The binder covers a helical face of the target, an archaeal DUF552 domain-containing protein, where arginines and lysines lie beside a hydrophobic patch that extends onto neighboring strands.

Target sequence: MPSFLKRRLKPEGFGTPQPRKYIDLNEYDTGVDITATGPMVRVAEIYRYEDLRHLSDFVYNGDVLILDYTSIANDDLTLRRIISELKSIAKDVNGDVAGIGKNFLMVTPTGMKISRKKIRGTE

The starting binder, an antibody Fv: VH: QVQLVQSGAEVKKPGASVKVSCKGSGYTFTDYFMHWVRQAPGQRLEWIGEIATFVNYRRYNQKFKGRVTLTVDISASTAYMELSSLRSEDTAVYYCAREVDIDSFRFIWGQGTLVTVSS VL: DVVMTQSPLSLPVTPGEPASISCRSSQSLVDSDGEIRLNWYLQKPGQSPQLLIYGASNRASGVPDRFSGSGSGTDFTLKISRVEAEDVGVYYCMQGFSFPLTFGQGTKVEIK

Here is the predicted structure of the unmutated complex.
Amino acid sequence: MPSFLKRRLKPEGFGTPQPRKYIDLNEYDTGVDITATGPMVRVAEIYRYEDLRHLSDFVYNGDVLILDYTSIANDDLTLRRIISELKSIAKDVNGDVAGIGKNFLMVTPTGMKISRKKIRGTE
Amino acid sequence: QVQLVQSGAEVKKPGASVKVSCKGSGYTFTDYFMHWVRQAPGQRLEWIGEIATFVNYRRYNQKFKGRVTLTVDISASTAYMELSSLRSEDTAVYYCAREVDIDSFRFIWGQGTLVTVSS
Amino acid sequence: DVVMTQSPLSLPVTPGEPASISCRSSQSLVDSDGEIRLNWYLQKPGQSPQLLIYGASNRASGVPDRFSGSGSGTDFTLKISRVEAEDVGVYYCMQGFSFPLTFGQGTKVEIK
């Protein structure tokens, strides 16, 4: 198990009050919604393996992560390592990981599984 | 207990295709990659490729580029390797193999499937 | 591709005596996390390969302690401290560092 994963299994500050919620977000330009307290669905682009250090935190914090891997779809070794790491992360939190559509992966947090049975609409 | 049970031996003519099946049991099929490896008579083991069972991901040894197709049927807990445009050099025992842990390449092997390509 | 070279290719042994098998890779197998991506397999006559050693030196579950592995970088050794009749077969090293995964030529261990 990668060392950064062990450091991320129990992120500090999850569920704790944020004493400075009115900090100027323009300084950070992060797009983080500090007013949300429930689970979020996060959509992210991944360009290299190292991006998982930031992105995996969302899953450990209880969010759904949707990864667009289009930029690395042809880099088989990097993609293989990312897929393997996401599966390990999902297993650690008893969540799930699955491919959705072309070049997208969905990773779910604790208490959420991804059904592989496609439900079809009627015409 | 983990088992990988492969389809039976096949005899094919040059130019034909073969599709070998590998049924996994005793584990959650969608938790692991499936690999394929072959061994021609008197030669070393040769990695063919891998397929994820839970995402749309495949990787092939470039030696087999364009001739090998790996697929899975999740509902049947079965992986397939199809090799087309067979040549006599493709005569080998074909193994499926599952990693013990993700990214470990510590393999648990199927029993092997002999594919014989002859005129 | 990473080339894996074993020696000897044939190893006749007397039961009760030690055996040693060398494996050399064309590049280092030490991954960025410090893991050594070298495994040893034994293929007994008429059987599928079975894992003996992973990470160069770790015995797989159920493998007798007469088997040991060592090495790092590009040079690796599998040792059998006292060969038994059940140890006959072909021993393969395999690298898991880069694709395609590659195996050595095999070392046939047989009782003389």
């Amino acid at each position: 198990m990668p060392s950064f994963l062990k450091r991320r299994l129990k992120p500090e500050g999850f569920g704790t009050p944020q004493p400075r919620k009115y900090i100027d977000l323009n300084e950070y330009d992060t797009g983080v919604d500090i007013t949300a307290t429930g689970p979020m669905v996060r959509v992210a682009e991944i360009y290299r393996y190292e991006d998982l250090r930031h992105l995996s935190d969302f899953v450990y914090n209880g969010d759904v992560l949707i990864l667009d891997y289009t930029s690395i779809a042809n880099d088989d070794l990097t993609l293989r390592r990312i897929i393997s790491e996401l599966k390990s992360i999902a297993k650690d939190v008893n969540g799930d990981v699955a491919g959705i559509g072309k070049n997208f992966l969905m990773v779910t947090p604790t208490g959420m599984k991804i059904s592989r049975k496609k439900i079809r609409g009627t015409e | 207990q983990v088992q990988l049970v492969q389809s039976g031996a096949e005899v094919k003519k040059p130019g034909a295709s073969v599709k070998v099946s590998c049924k996994g049991s005793g584990y959650t099929f969608t938790d692991y990659f499936m690999h394929w490896v072959r061994q021609a008579p008197g030669q070393r083991l040769e990695w063919i490729g891998e397929i994820a069972t839970f995402v749309n991901y495949r990787r092939y040894n470039q030696k087999f580029k364009g001739r090998v197709t790996l697929t899975v049927d999740i509902s049947a807990s079965t992986a397939y390797m199809e090799l087309s445009s067979l040549r006599s050099e493709d005569t080998a025992v074909y193994y499926c193999a599952r990693e013990v842990d993700i990214d470990s390449f510590r393999f648990i092997w199927g029993q092997g499937t002999l594919v014989t390509v002859s005129s | 591709d990473v080339v894996m070279t074993q020696s000897p290719l044939s190893l006749p042994v007397t039961p009760g005596e030690p055996a040693s098998i060398s494996c050399r890779s064309s590049q280092s197998l030490v991954d960025s996390d410090g893991e050594i991506r070298l495994n040893w397999y034994l293929q007994k006559p008429g059987q599928s390969p079975q894992l003996l050693i992973y990470g160069a030196s770790n015995r797989a579950s159920g493998v007798p302690d007469r088997f040991s592995g060592s090495g790092s970088g590009t040079d690796f050794t599998l040792k059998i401290s006292r060969v038994e009749a059940e140890d006959v077969g072909v021993y393969y090293c395999m690298q898991g560092f880069s694709f395609p995964l590659t195996f050595g030529q095999g070392t046939k261990v047989e009782i003389k």

Binder residues are marked heavy or light, and numbering runs sequentially along each chain rather than following an antibody scheme. All structures and binding effects here are computed predictions, not experimental measurements. Each round alters the template, meaning the best design so far, and is compared with it.

Q: In round 1, what do heavy F33→W and R58→T do?

A: They are predicted to strengthen binding, and both enter the template. Heavy W33 keeps the phenylalanine's packing against target R80 and I83 and adds a hydrogen bond to target S84, which an indole NH can donate. Heavy position 58 has no lasting target contact either way. Elsewhere, heavy D31 gains a salt bridge to target K91, and the heavy F54 backbone trades its hydrogen bond to target G99 for one to R116. Tryptophan is the likelier contributor, but it is not tested alone.

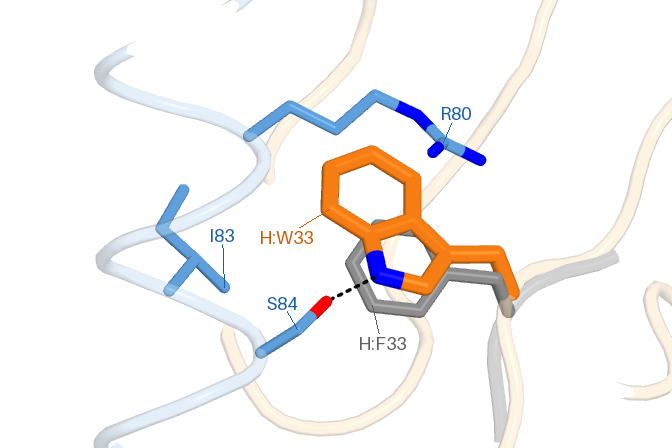
Heavy F33→W is shown with the old side chain gray, the new one orange, and target R80, I83 and S84 blue. These views use one predicted model apiece and draw its polar contacts as dashes; the text counts only contacts that most of the models share.

Q: How does round 2 fare with heavy F54→Y, V55→N and F105→D?

A: This trio is predicted to destabilize the complex greatly. In the template, heavy F54 and V55 cover the patch around target I83 and V97, while heavy F105 rests against target R80. The variant cannot be placed reliably, so poor tolerance of polar groups here is only an inference.

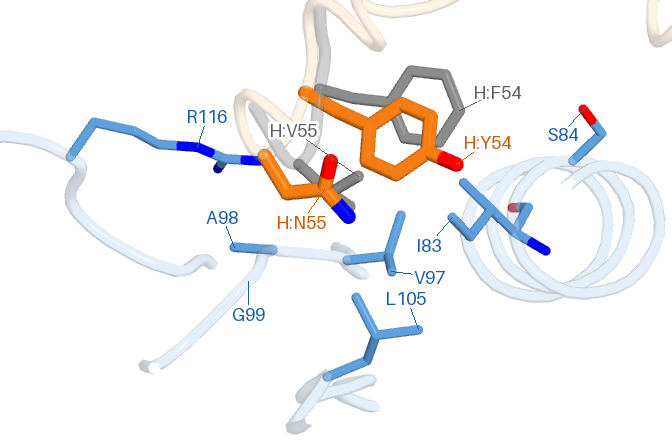
Heavy F54→Y and V55→N are overlaid on the template's pose near target I83, V97, A98 and L105.

Q: What follows from heavy A52→G, F54→R and E99→G in round 3?

A: Binding is predicted to weaken sharply, and no dependable pose emerges. Heavy A52 only grazes target I83, but heavy E99 forms a salt bridge with target R80. Removing that acid while putting an arginine near target K87 probably suits this basic surface poorly.

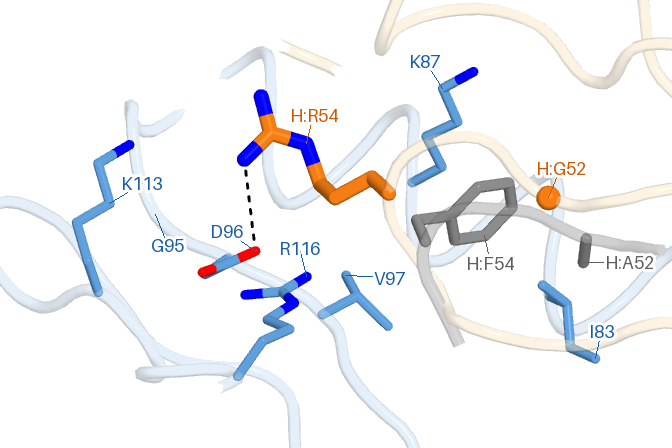
Heavy F54→R and A52→G appear with target I83, K87, V97 and R116.

Q: Round 4 combines heavy F54→M, Y57→A and D103→N. What happens?

A: The combination is predicted to destabilize the complex severely. It removes two rings that pack against target I83, along with the charge that pairs heavy D103 with target R80 and R81. Any of these losses could matter, and the new contacts are too uncertain to describe.

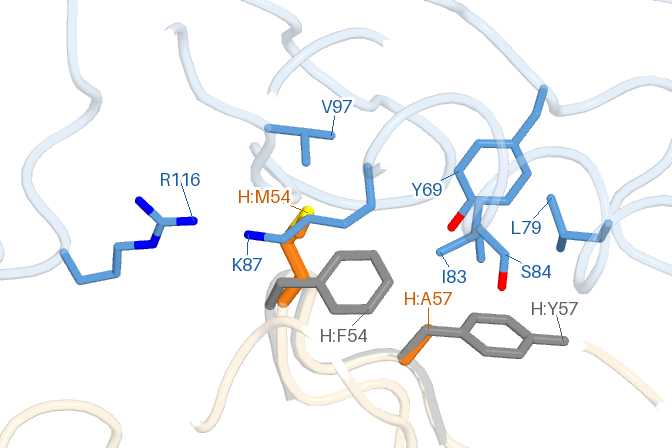
Heavy F54→M and Y57→A are superimposed on the template's pose beside target L79, I83, K87 and V97.

Q: What is the effect of heavy E99→F in round 5?

A: It is predicted to weaken binding greatly. The salt bridge to target R80 disappears, and the phenylalanine finds no steady partner on the target. The binder shifts, losing the heavy W33 hydrogen bond to target S84 and the heavy R59 salt bridge to target D76. Lost charge and added bulk may both contribute.

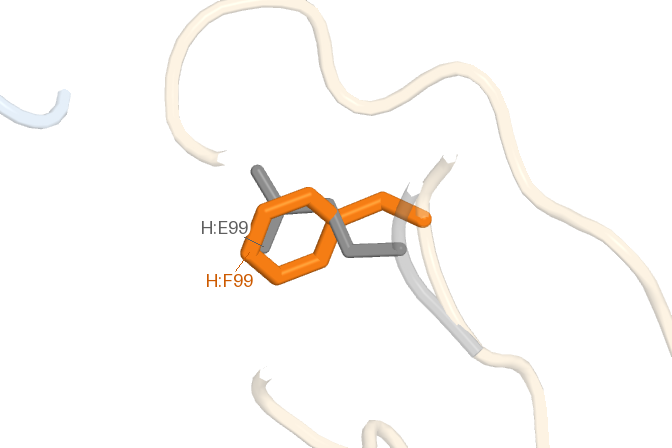
Heavy E99→F is shown with the old binder laid onto the new pose and no target residue near enough to draw.

Q: How do heavy D31→P and I102→L perform in round 6?

A: Together they are predicted to destabilize the complex strongly, leaving its arrangement unclear. In the template, heavy D31 pairs with target K87 and K91, and heavy I102 lies against target R80 and S84. Proline cannot form those salt bridges and may distort the loop, though the leucine could also carry a cost.

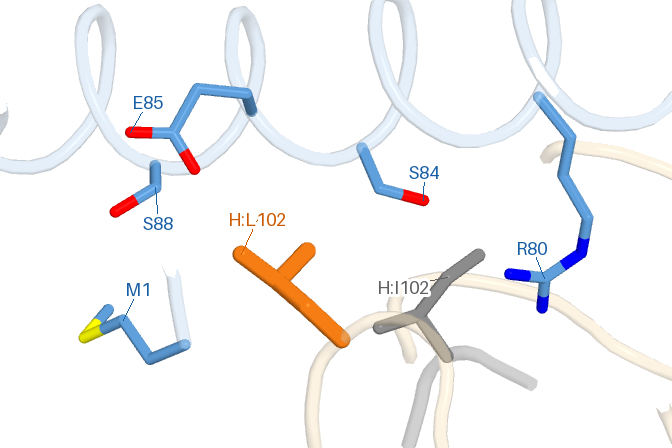
Heavy I102→L is drawn with target R80, S84, E85 and S88.

Q: What does heavy F54→L do in round 7?

A: It is predicted to weaken binding. Leucine still reaches target K87 and V97 and keeps the backbone hydrogen bond to target R116, but no longer packs against target I83. Although new backbone hydrogen bonds form nearby, heavy D31 loses its salt bridge to target K87, and heavy W33 its bond to target S84. The phenyl ring seems to fit this site better.

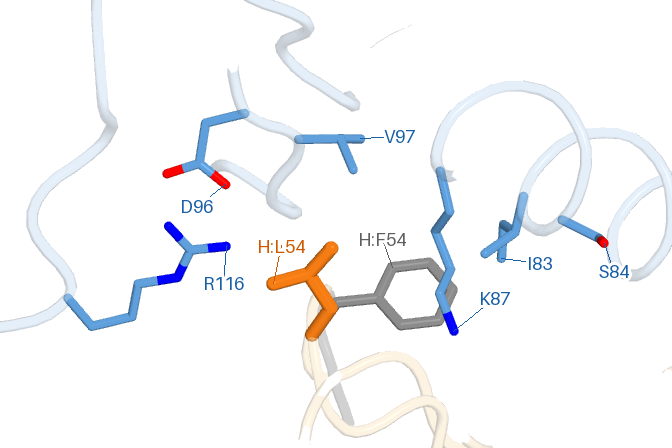
Heavy F54→L sits among target I83, K87, V97 and R116.

Q: Round 8 brings heavy T30→D, E99→D and V100→L. What results?

A: Predicted binding is essentially unchanged, so the template stays. Heavy D30 retains the backbone hydrogen bond to target K87, and heavy position 100 has no persistent target contact before or after. The shorter heavy D99 keeps its charge but only brushes target R80, without the former salt bridge. Small gains and losses may cancel.

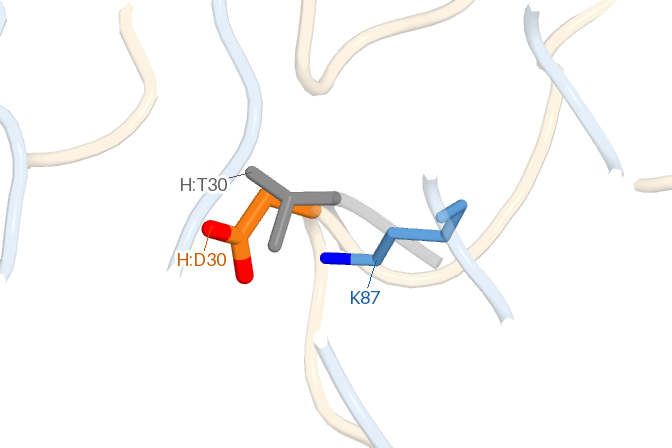
Heavy T30→D is shown beside target K87.

Q: What comes of heavy Y57→F, heavy I102→S and light F97→V in round 9?

A: They are predicted to stabilize the complex, and all three are carried forward. Heavy F57 covers target L79 and I83 as tyrosine does, so the hydroxyl appears dispensable. Heavy S102 exchanges packing against target R80 and S84 for a backbone hydrogen bond to R80, while heavy D103 loses its salt bridge to that arginine. Light position 97 skims target L77 in both designs. These contacts do not clearly explain the gain.

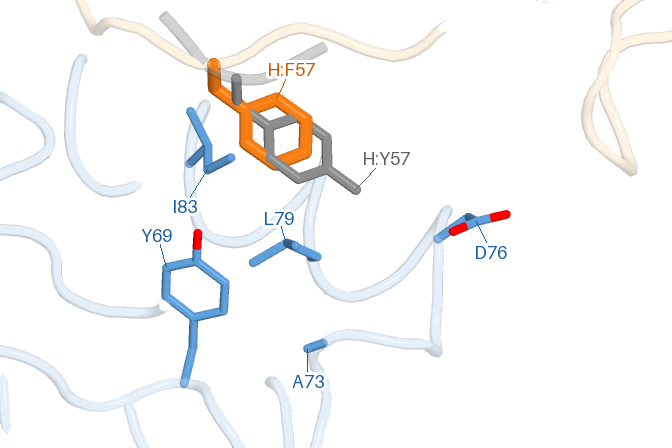
Heavy Y57→F appears with target Y69, D76, L79 and I83.

Q: How does round 10 turn out with heavy F54→K, heavy F105→W and light S98→W?

A: The set is predicted to weaken binding drastically, with no trustworthy placement on the target. Lysine brings positive charge to a hydrophobic site beside target K87, and heavy W105 may crowd target R80, where phenylalanine packs. Light S98 has no regular target contact to lose. The individual effects cannot be separated.

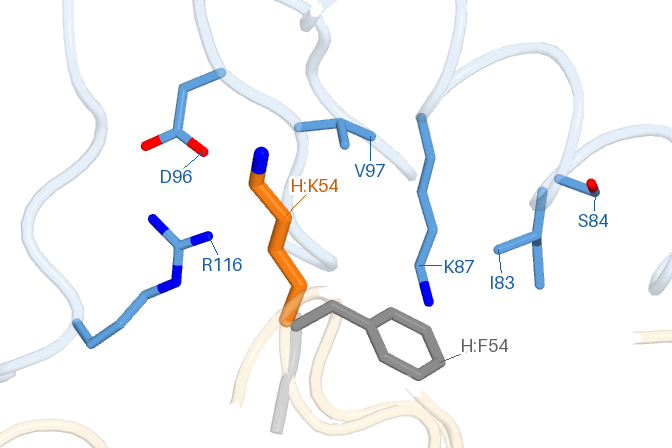
Heavy F54→K is drawn near target I83, K87, V97 and R116.

Q: In round 11, what do heavy F54→W, E99→D and R106→M produce?

A: They are predicted to destabilize the complex. Heavy W54 keeps the old contacts, adding packing against target S84 and a hydrogen bond to the target I83 backbone. Heavy D99 holds the salt bridge to target R80 this time, and heavy position 106 still makes no steady target contact. Heavy T30 loses its backbone bond to target K87, perhaps displaced by the larger ring. Added contacts evidently do not guarantee a better design.

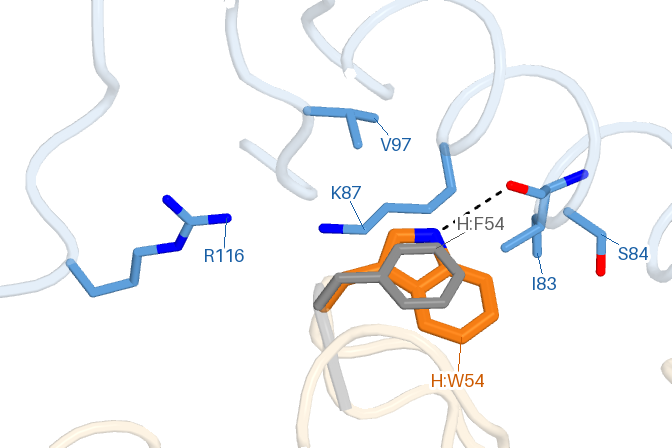
Heavy F54→W is shown with target I83, S84, K87 and V97.

Q: What does round 12 show for heavy W33→E?

A: This substitution alone is predicted to weaken binding greatly. It removes the ring that lies against target R80 and I83 and donates a hydrogen bond to target S84. The resulting pose is uncertain, but an acid apparently cannot replace that packing, even near an arginine.

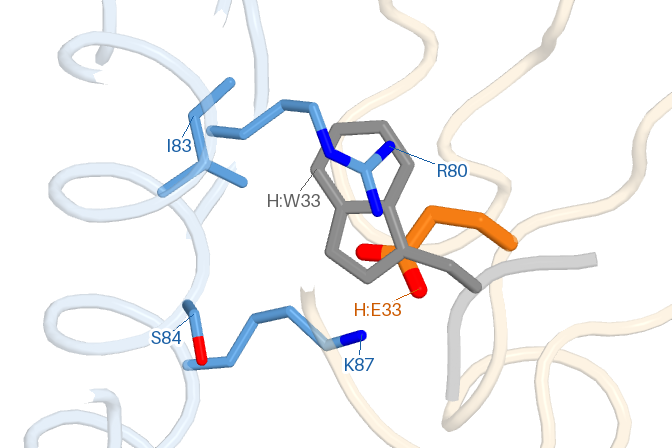
Heavy W33→E appears beside target R80, I83, S84 and K87.

Q: Round 13 applies heavy T30→D by itself. What is the effect?

A: It is predicted to strengthen binding and joins the template. Aspartate keeps the backbone hydrogen bond to target K87 and adds a salt bridge to it, the likely source of the gain. That bridge is not seen in round 8, where the accompanying substitutions may have masked the benefit.

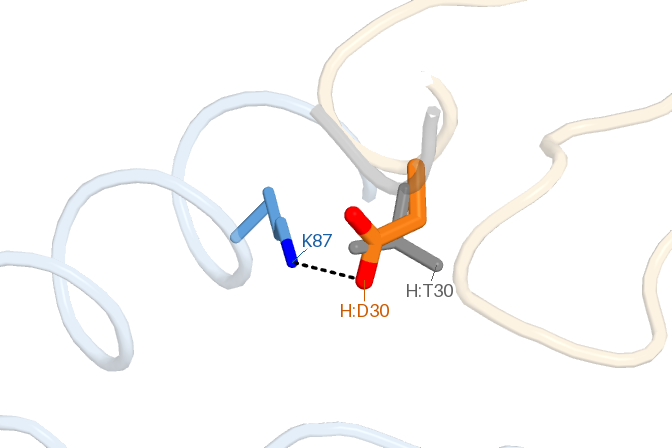
Heavy T30→D is drawn next to target K87.

Q: What happens with heavy F54→M, R59→H and F105→S in round 14?

A: These are predicted to destabilize the complex greatly. Heavy M54 touches target K87 and V97 but gives up I83. Heavy H59 lacks the arginine's salt bridge to target D76, and heavy S105 loses the ring's packing against target L77 and R80. The binder shifts, and heavy D30 and D31 each lose a bond to target K87, plausibly because several anchors go at once.

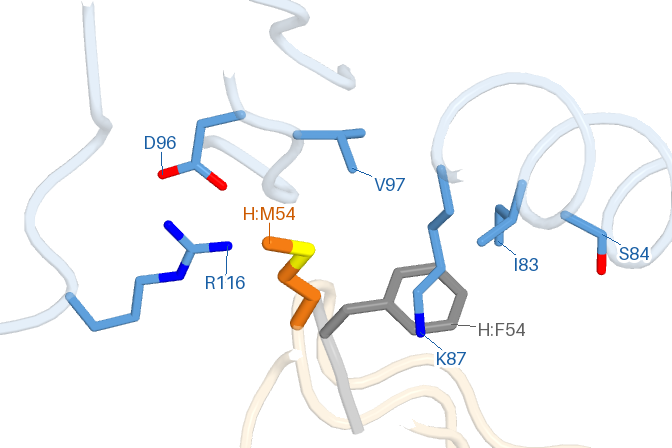
Heavy F54→M is shown among target I83, K87, V97 and R116.

The best design overall comes from round 13 and carries heavy T30→D, F33→W, Y57→F, R58→T and I102→S, plus light F97→V. Together these are predicted to strengthen binding greatly over the start, with a confidently modelled interface.

Final sequence: VH: QVQLVQSGAEVKKPGASVKVSCKGSGYTFDDYWMHWVRQAPGQRLEWIGEIATFVNFTRYNQKFKGRVTLTVDISASTAYMELSSLRSEDTAVYYCAREVDSDSFRFIWGQGTLVTVSS VL: DVVMTQSPLSLPVTPGEPASISCRSSQSLVDSDGEIRLNWYLQKPGQSPQLLIYGASNRASGVPDRFSGSGSGTDFTLKISRVEAEDVGVYYCMQGVSFPLTFGQGTKVEIK

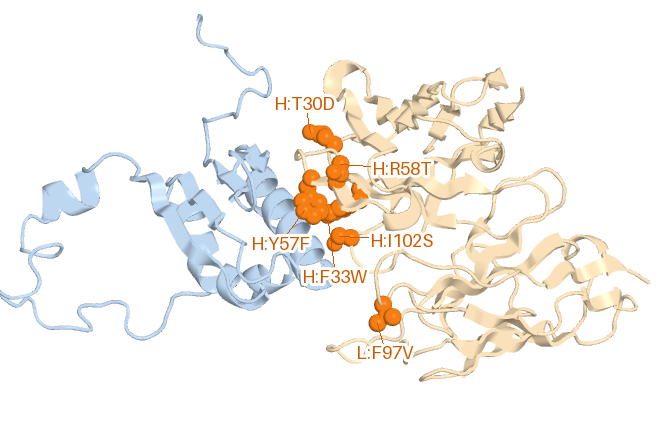
The whole final complex shows the target in pale blue, the binder in pale orange, and side chains that differ from the start as orange spheres.

The predictions favor a binder that meets this target's basic residues with acids: heavy D30 and D31 for target K87 and K91, heavy E50 and E99 for target R80, and light D31 and D33 for target R81. Heavy R59 supplies the opposite pairing with target D76. Among these charges, the favored packing comes from tryptophan at heavy 33, phenylalanine at heavy 54, 57 and 105 and light 99, and valine at heavy 55 against the strands.

The clearest things to avoid, each tested alone, are glutamate at heavy 33, leucine at heavy 54 and phenylalanine at heavy 99. Every variant replacing heavy F54 is predicted to weaken binding, although most carry other substitutions too. Overall, the predictions favor adding an acid where it can reach a basic partner while leaving the aromatic packing around target R80 and I83 intact.